Researcher: What surface does this nanobody cover on its target, the UPF0311 protein FPZ12_023595 from Actinomycetes?

Target: MAAGGRRNPGAVHRPAAGFVAAHRGEGGSMTHPALALELVARLEVTIGEPIDGGDTPAGRRRVIPITGGTVAGPLLRGEVLALGADWSLLRGDGVPSVTAKYLIRTHDGVVLTVTNTGTITVGPGGASGLTTPKIEAPAGEYAWLNDAVLVGTLVPLAGGGGVSLEFHRVQAG

Starting nanobody: QVQLQESGGGLVQPGGSLRLSCAASGSTFSLYNMGWYRQPPGKQREWVATINTRGTTKYADSVKGRFAISRDNAKNTVYLQMNDLKPEDTAVYYCNAFSHYRFSWGQGTQVTVSS

Predicted structure:
């Protein structure tokens, strides 16, 4: 099919041994593919002093400036630009919510736009977040990010000057 | 920057009770997620309980039903009521506060449960 080219987007594999879905050979698999996570990048994002927006109908608004940071592979390397913020909201049920928007400049000069949303849990092991980042990329070698389904984790840095994040790509097995 | 000071620790016999207090100053206390952690002798600091800004509580399994965390926003104070104390509850107890990706910690108060 396809116009003469072979593509390997996300490393499509043959079905794993042992699936026993519908009758074989005729309709193929009648099951959803397995999901797996592939690490895209580890980030350290530095932050400034919060700007308090007070109590609003949405909750308590705290805007936390983003002052820079680093992005380390394996699939994406570069720096976090000193622009953007976490438009943090302390929800009416007391759960801190994350809405971060910022830019990454890749090691080879491409600017990516990140929107990362999620919530923070405080408990065993300290504080952590689960997030769903979205990354917009221009045409070129990073364009696969526009279609990627990403999930992330977030852990505050010990000194309070930033957060550590991991972004993972969801792949269908 | 919130500053935290614990009090109420001491020596108690097994089965006894203690109430810890943690007074906060220097920031708007009502905006902080508050908690208690403890460090048993020779072990890593471990989570005990949290209370969020709306009063929702969570507890480590080892203390459920015996410990109660509460807060009084008018007094800028969080409490840990510890009942039915056991020797394994012996530790330095630390109060903490969390907001905007930053933890603040108190200096700790010693709780010793011993015959």
């Amino acid at each position: 099919m396809a116009a003469g080219g072979r593509r390997n987007p996300g490393a499509v594999h043959r079905p794993a041994a042992g699936f026993v879905a519908a009758h074989r050979g005729e309709g193929g698999s009648m099951t959803h593919p397995a999901l797996a996570l592939e690490l895209v990048a580890r980030l350290e994002v530095t932050i400034g002093e919060p700007i308090d927006g007070g109590d609003t109908p949405a909750g308590r608004r705290r805007v936390i400036p983003i002052t820079g940071g680093t992005v380390a592979g394996p699939l994406l390397r570069g720096e976090v630009l000193a622009l953007g913020a976490d438009w943090s909201l302390l929800r009416g049920d007391g759960v801190p919510s994350v809405t971060a928007k910022y830019l990454i400049r890749t090691h080879d000069g491409v600017v990516l736009t990140v929107t990362n949303t999620g919530t923070i849990t405080v408990g065993p092991g300290g504080a952590s977040g689960l997030t769903t980042p979205k990354i917009e990329a221009p045409a070129g070698e990073y364009a696969w990010l526009n279609d990627a389904v990403l999930v992330g984790t977030l852990v505050p840095l010990a000194g309070g000057g930033g957060v550590s994040l991991e972004f993972h790509r969801v792949q269908a097995g | 920057q919130v500053q935290l000071q614990e009090s109420g620790g001491g020596l108690v016999q097994p089965g006894g009770s203690l109430r810890l207090s943690c007074a906060a100053s220097g920031s708007t206390f009502s905006l902080y997620n508050m908690g208690w952690y403890r460090q048993p002798p020779g072990k890593q600091r471990e989570w005990v309980a949290t209370i969020n800004t709306r009063g929702t509580t969570k507890y480590a399994d080892s203390v459920k039903g015996r410990f109660a965390i509460s807060r009084d926003n008018a007094k800028n104070t969080v409490y840990l009521q510890m009942n039915d104390l056991k020797p394994e509850d012996t530790a330095v107890y630390y109060c903490n506060a969390f907001s905007h990706y930053r933890f603040s910690w108190g200096q700790g108060t010693q709780v010793t449960v011993s015959s």

Modeller: It covers largely hydrophobic strands and neighbouring glycine-rich loops, with charged residues among them. Numbering is sequential along each chain. All structures and binding effects here are predictions and may be mistaken.

Researcher: Is the T28D+N33D+R54Y+H100N mutant a poorer binder than the starting design?

Modeller: Yes, it is predicted to be far poorer, with no dependable pose. Originally, binder N33 rests on target V122, R54 hydrogen-bonds to the target's G92 backbone, and H100 touches target P50, while T28 makes no steady contact. Placing an aspartate against valine may be costly, but no single edit can be blamed.

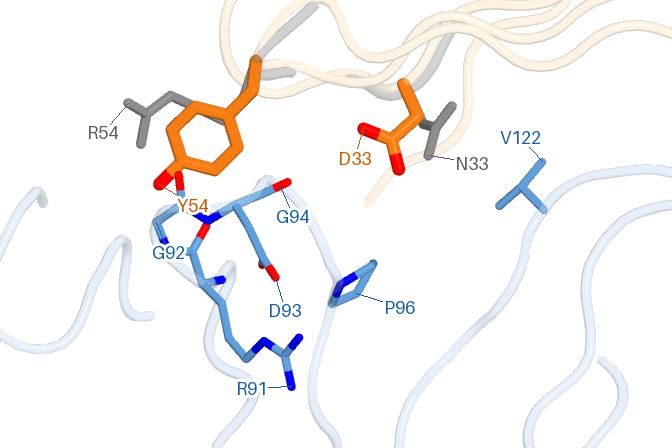
R54Y and N33D laid onto the earlier pose near target G92, D93 and V122, with old side chains gray, new ones orange and target residues blue. Throughout, dashed lines are the polar contacts of just the one model drawn; a bond that most other predictions lack is treated as absent in the text.

Researcher: I'm deciding whether to order F103L. Does it bind better or worse?

Modeller: Worse; predicted binding drops. The binder's CDR3 phenylalanine lies against target V122, G126 and A127, whereas leucine holds no steady contact. A broad ring probably covers these small residues more effectively.

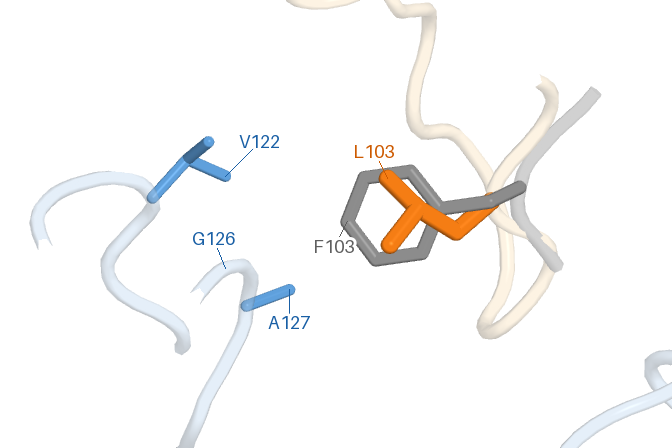
F103L beside target V122, G126 and A127.

Researcher: What is the net effect of R54N+F98V+S99Y+Y101H?

Modeller: A large predicted loss, and the pose becomes uncertain. In the starting CDR3, F98 contacts target I120, V122, A127 and P156, and S99 hydrogen-bonds to target R62. Binder Y101 nestles among target I47, I64, I120, L154, P156 and V163 and hydrogen-bonds to D86. Shrinking both aromatics plausibly leaves hydrophobic surface uncovered, though the other edits may contribute.

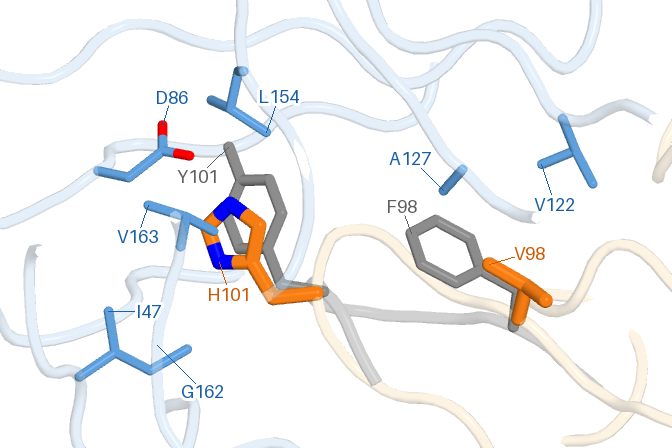
Y101H and F98V with target I47, D86, V122, A127 and L154.

Researcher: Does L31R+N52S+S99G+Y101Q weaken or strengthen the grip?

Modeller: It is predicted to weaken it greatly, leaving no reliable pose. Binder L31 lies against target R60, where another arginine could be repelled. The edits also replace binder N52, which hydrogen-bonds to the target's D93 backbone, and remove the S99 hydroxyl and Y101 ring. Their individual costs cannot be separated.

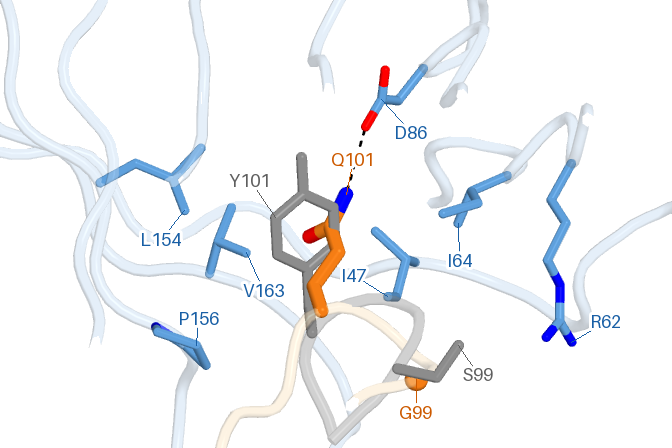
Y101Q and S99G with target I47, R62, I64 and D86.

Researcher: Is H100V a poorer binder than the best design so far, still the starting one?

Modeller: Yes, far poorer in the prediction. The binder's histidine touches target P50, near R62, and with valine no convincing pose emerges. A branched, nonpolar residue may suit this spot badly or disturb CDR3, but the contacts alone don't explain so large a loss.

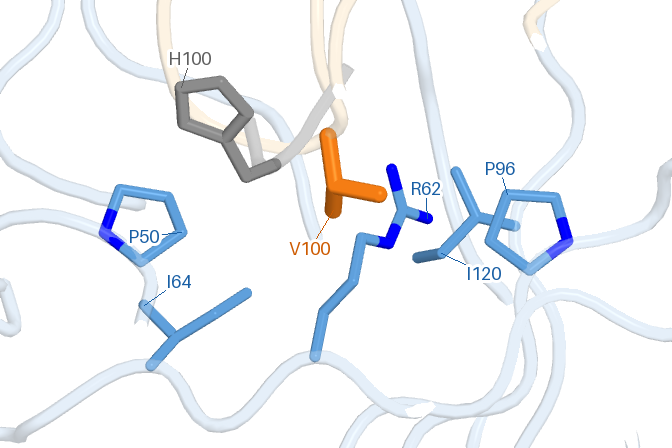
H100V near target P50, R62 and I64.

Researcher: Would T56S bind better or worse?

Modeller: Neither; predicted binding is about the same. The binder's CDR2 threonine only grazes target D93, and serine has no lasting contact, so there seems little to lose. The edit is not kept.

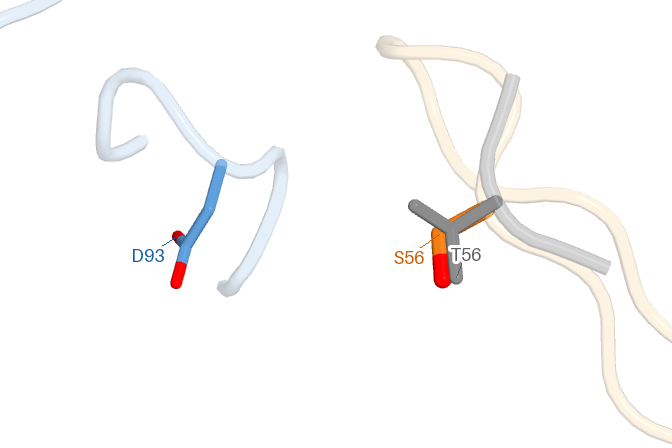
T56S beside target D93.

Researcher: What is the net effect of H100F?

Modeller: A net loss in predicted binding. Phenylalanine keeps the histidine's contact with target P50 and adds one with R62, so touching more is not enough. Together with the valine result, this suggests that binder position 100 prefers a polar group.

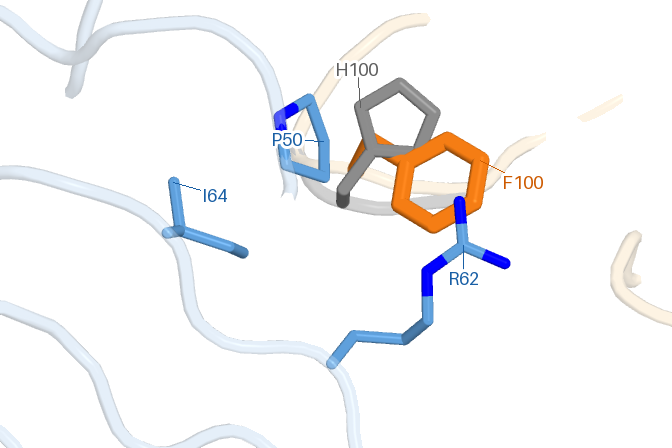
H100F with target P50, R62 and I64.

Researcher: Does L31M+T50I+N52P+F98I loosen or tighten the grip?

Modeller: The modelled grip is far looser, with no trustworthy pose. Binder L31 and T50 originally rest on target R60 and V122, respectively. Proline cannot reproduce the binder N52 side chain's hydrogen bond and may distort CDR2, while isoleucine lacks the F98 ring. Any of these changes could contribute.

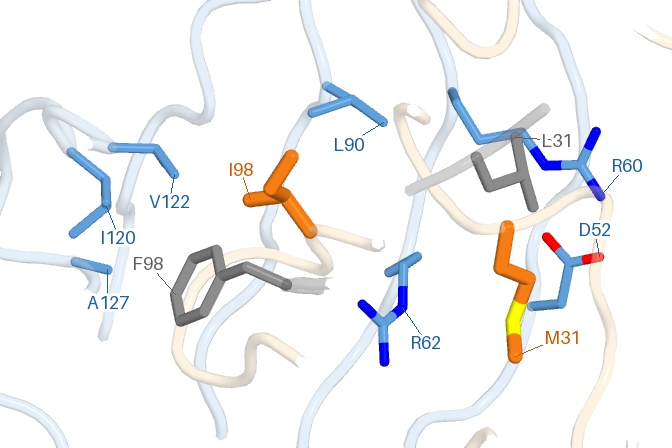
F98I and L31M with target R60, L90, I120, V122 and A127.

Researcher: Is R102N a poorer binder?

Modeller: Yes, much poorer, as computed. The CDR3 arginine lies against target G160 and hydrogen-bonds to its backbone, while asparagine makes no steady contact. The pose shifts: binder H100 gains a hydrogen bond to target S88, but N33 leaves target V122 and R54 loses its bond to target G92. Arginine's reach may help hold the nanobody in position.

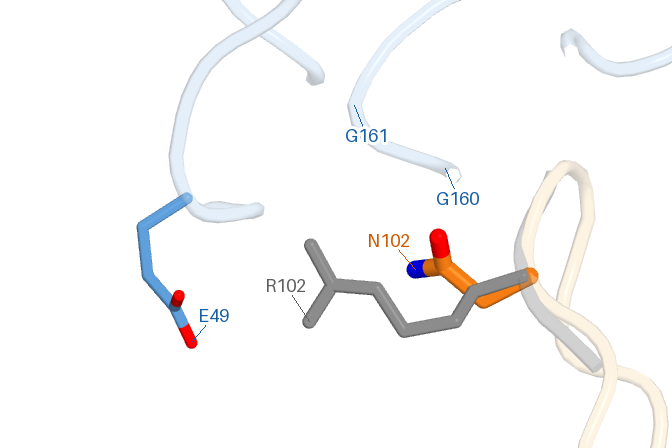
R102N near target E49, G160 and G161.

Researcher: If I order N33I, should I expect better or worse binding?

Modeller: Better; predicted binding improves. In CDR1, asparagine touches target V122, whereas isoleucine contacts both V122 and P96. A nonpolar side chain likely suits these nonpolar neighbours better than an amide. Binder K58 also gains a hydrogen bond to the V122 backbone. This mutant becomes the best design so far.

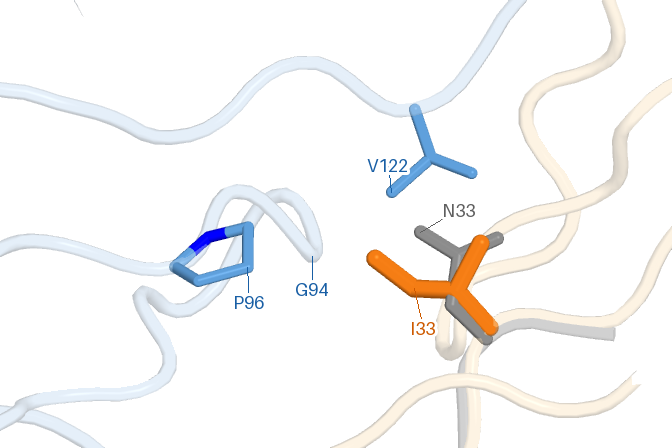
N33I with target G94, P96 and V122.

Researcher: What is the net effect of adding F98Y to that design?

Modeller: No net effect is predicted. Tyrosine keeps the ring's contacts with target I120, V122 and A127 but loses P156, and binder K58 loses its hydrogen bond. The hydroxyl seems tolerated without helping, so only N33I carries forward.

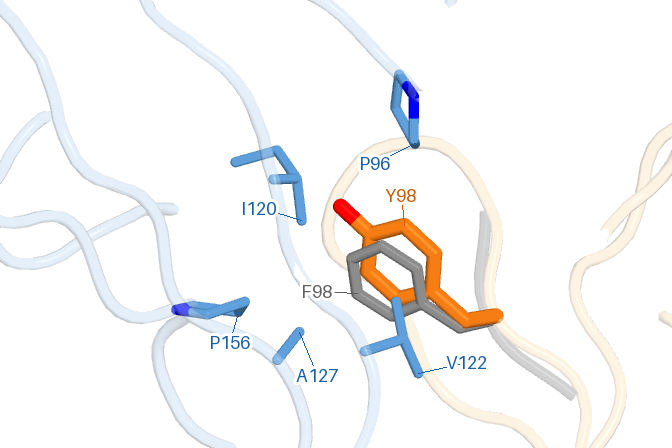
F98Y among target I120, V122, A127 and P156.

Researcher: Does R54G weaken or strengthen the grip?

Modeller: Neither; the predicted grip is essentially unchanged. The binder's arginine lies along target G92, D93 and G94 and hydrogen-bonds to the G92 backbone. Glycine merely brushes them, and the binder's K58 bond disappears too. This long side chain appears dispensable, though the edit is not kept.

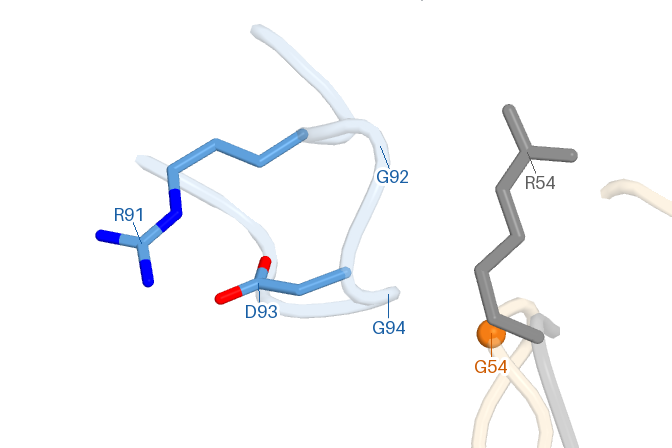
R54G beside target G92, D93 and G94.

Researcher: Is H100D a poorer binder than the N33I design?

Modeller: No, it is predicted to be a better one. Histidine here contacts target P50 and I64. Aspartate keeps both and forms a salt bridge with target R62, while binder S99 gives up its hydrogen bond to that arginine. Binder Y101 also settles against target D86. Charge pairing, which neither valine nor phenylalanine offers, probably explains the gain. The best design so far now carries N33I+H100D.

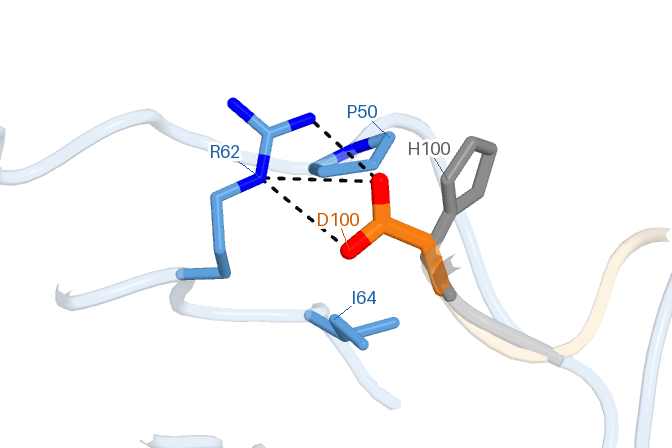
H100D with target P50, R62 and I64.

Researcher: I'm considering a mutant that adds R54A+T56A+F98Y+S99L. How does it compare with the best design so far?

Modeller: It is predicted to bind better, and all four edits are kept. Binder S99 has no steady contact by now, whereas leucine reaches target L90. Binder L31 also gains contact with L90, and D100 with target R62. Of the other binder residues, A54 retains only target D93, A56 no longer grazes it, and Y98 loses target P156. The earlier single edits at 54, 56 and 98 are neutral, so hydrophobic packing by L99 is a plausible cause, but no mutant isolates it.

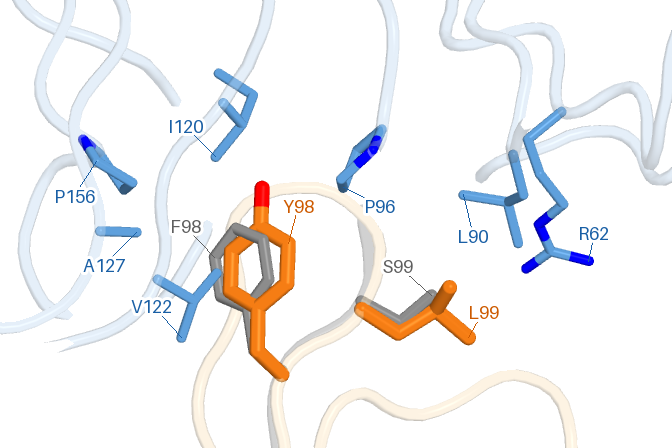
F98Y and S99L with target L90, I120, V122 and A127.

Researcher: What is the net effect of L31Y on this design?

Modeller: No net effect on predicted binding. The CDR1 leucine contacts target R60 and L90. Tyrosine gives up L90, lies against target D52, R60 and R62, and hydrogen-bonds to D52, while the binder's S30 backbone bonds to R60. The gains may simply offset the lost hydrophobic contact, and leucine stays.

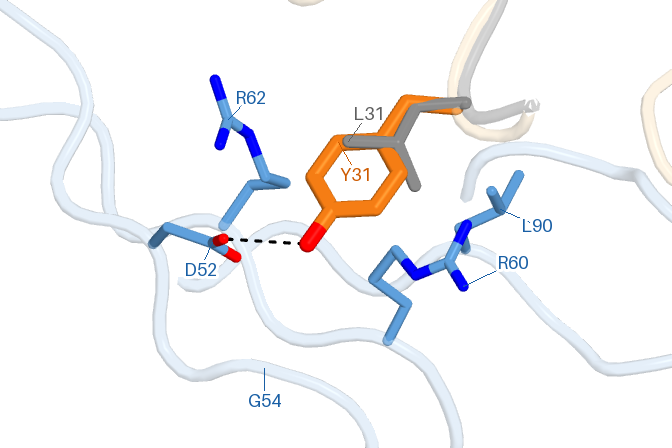
L31Y with target D52, R60, R62 and L90.

Researcher: Which design is best overall?

Modeller: The one carrying N33I+R54A+T56A+F98Y+S99L+H100D. It is predicted to bind far better than the starting nanobody, with a confidently modelled interface.

Final nanobody: QVQLQESGGGLVQPGGSLRLSCAASGSTFSLYIMGWYRQPPGKQREWVATINTAGATKYADSVKGRFAISRDNAKNTVYLQMNDLKPEDTAVYYCNAYLDYRFSWGQGTQVTVSS

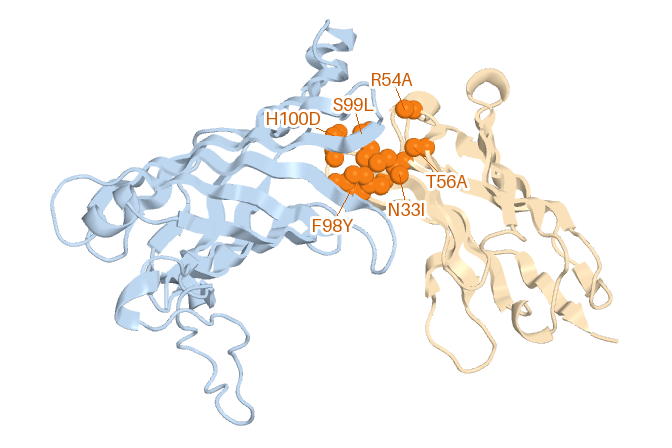
The whole final complex, with the target pale blue, the binder pale orange and side chains that differ from the start as orange spheres.

Researcher: What does this target want from a binder?

Modeller: The predictions favor an interface carried mainly by CDR3. That means an aromatic at binder 98 over target I120, V122 and A127, aspartate at 100 facing target R62, arginine at 102 reaching target G160, and phenylalanine at 103. Binder Y101 fills a hydrophobic pocket and bonds to target D86, although it is never edited alone.

They also favor isoleucine at binder 33 against target P96 and V122 and, less certainly, leucine at 99 against target L90. Binder Y37, W47 and N52 supply further contacts along the target's loops. Positions 54 and 56 tolerate small residues, and 31 accepts leucine or tyrosine.

The changes to avoid, on these predictions, are valine or phenylalanine at binder 100, asparagine at 102 and leucine at 103, with caution about combinations that remove the ring at 98 or the tyrosine at 101.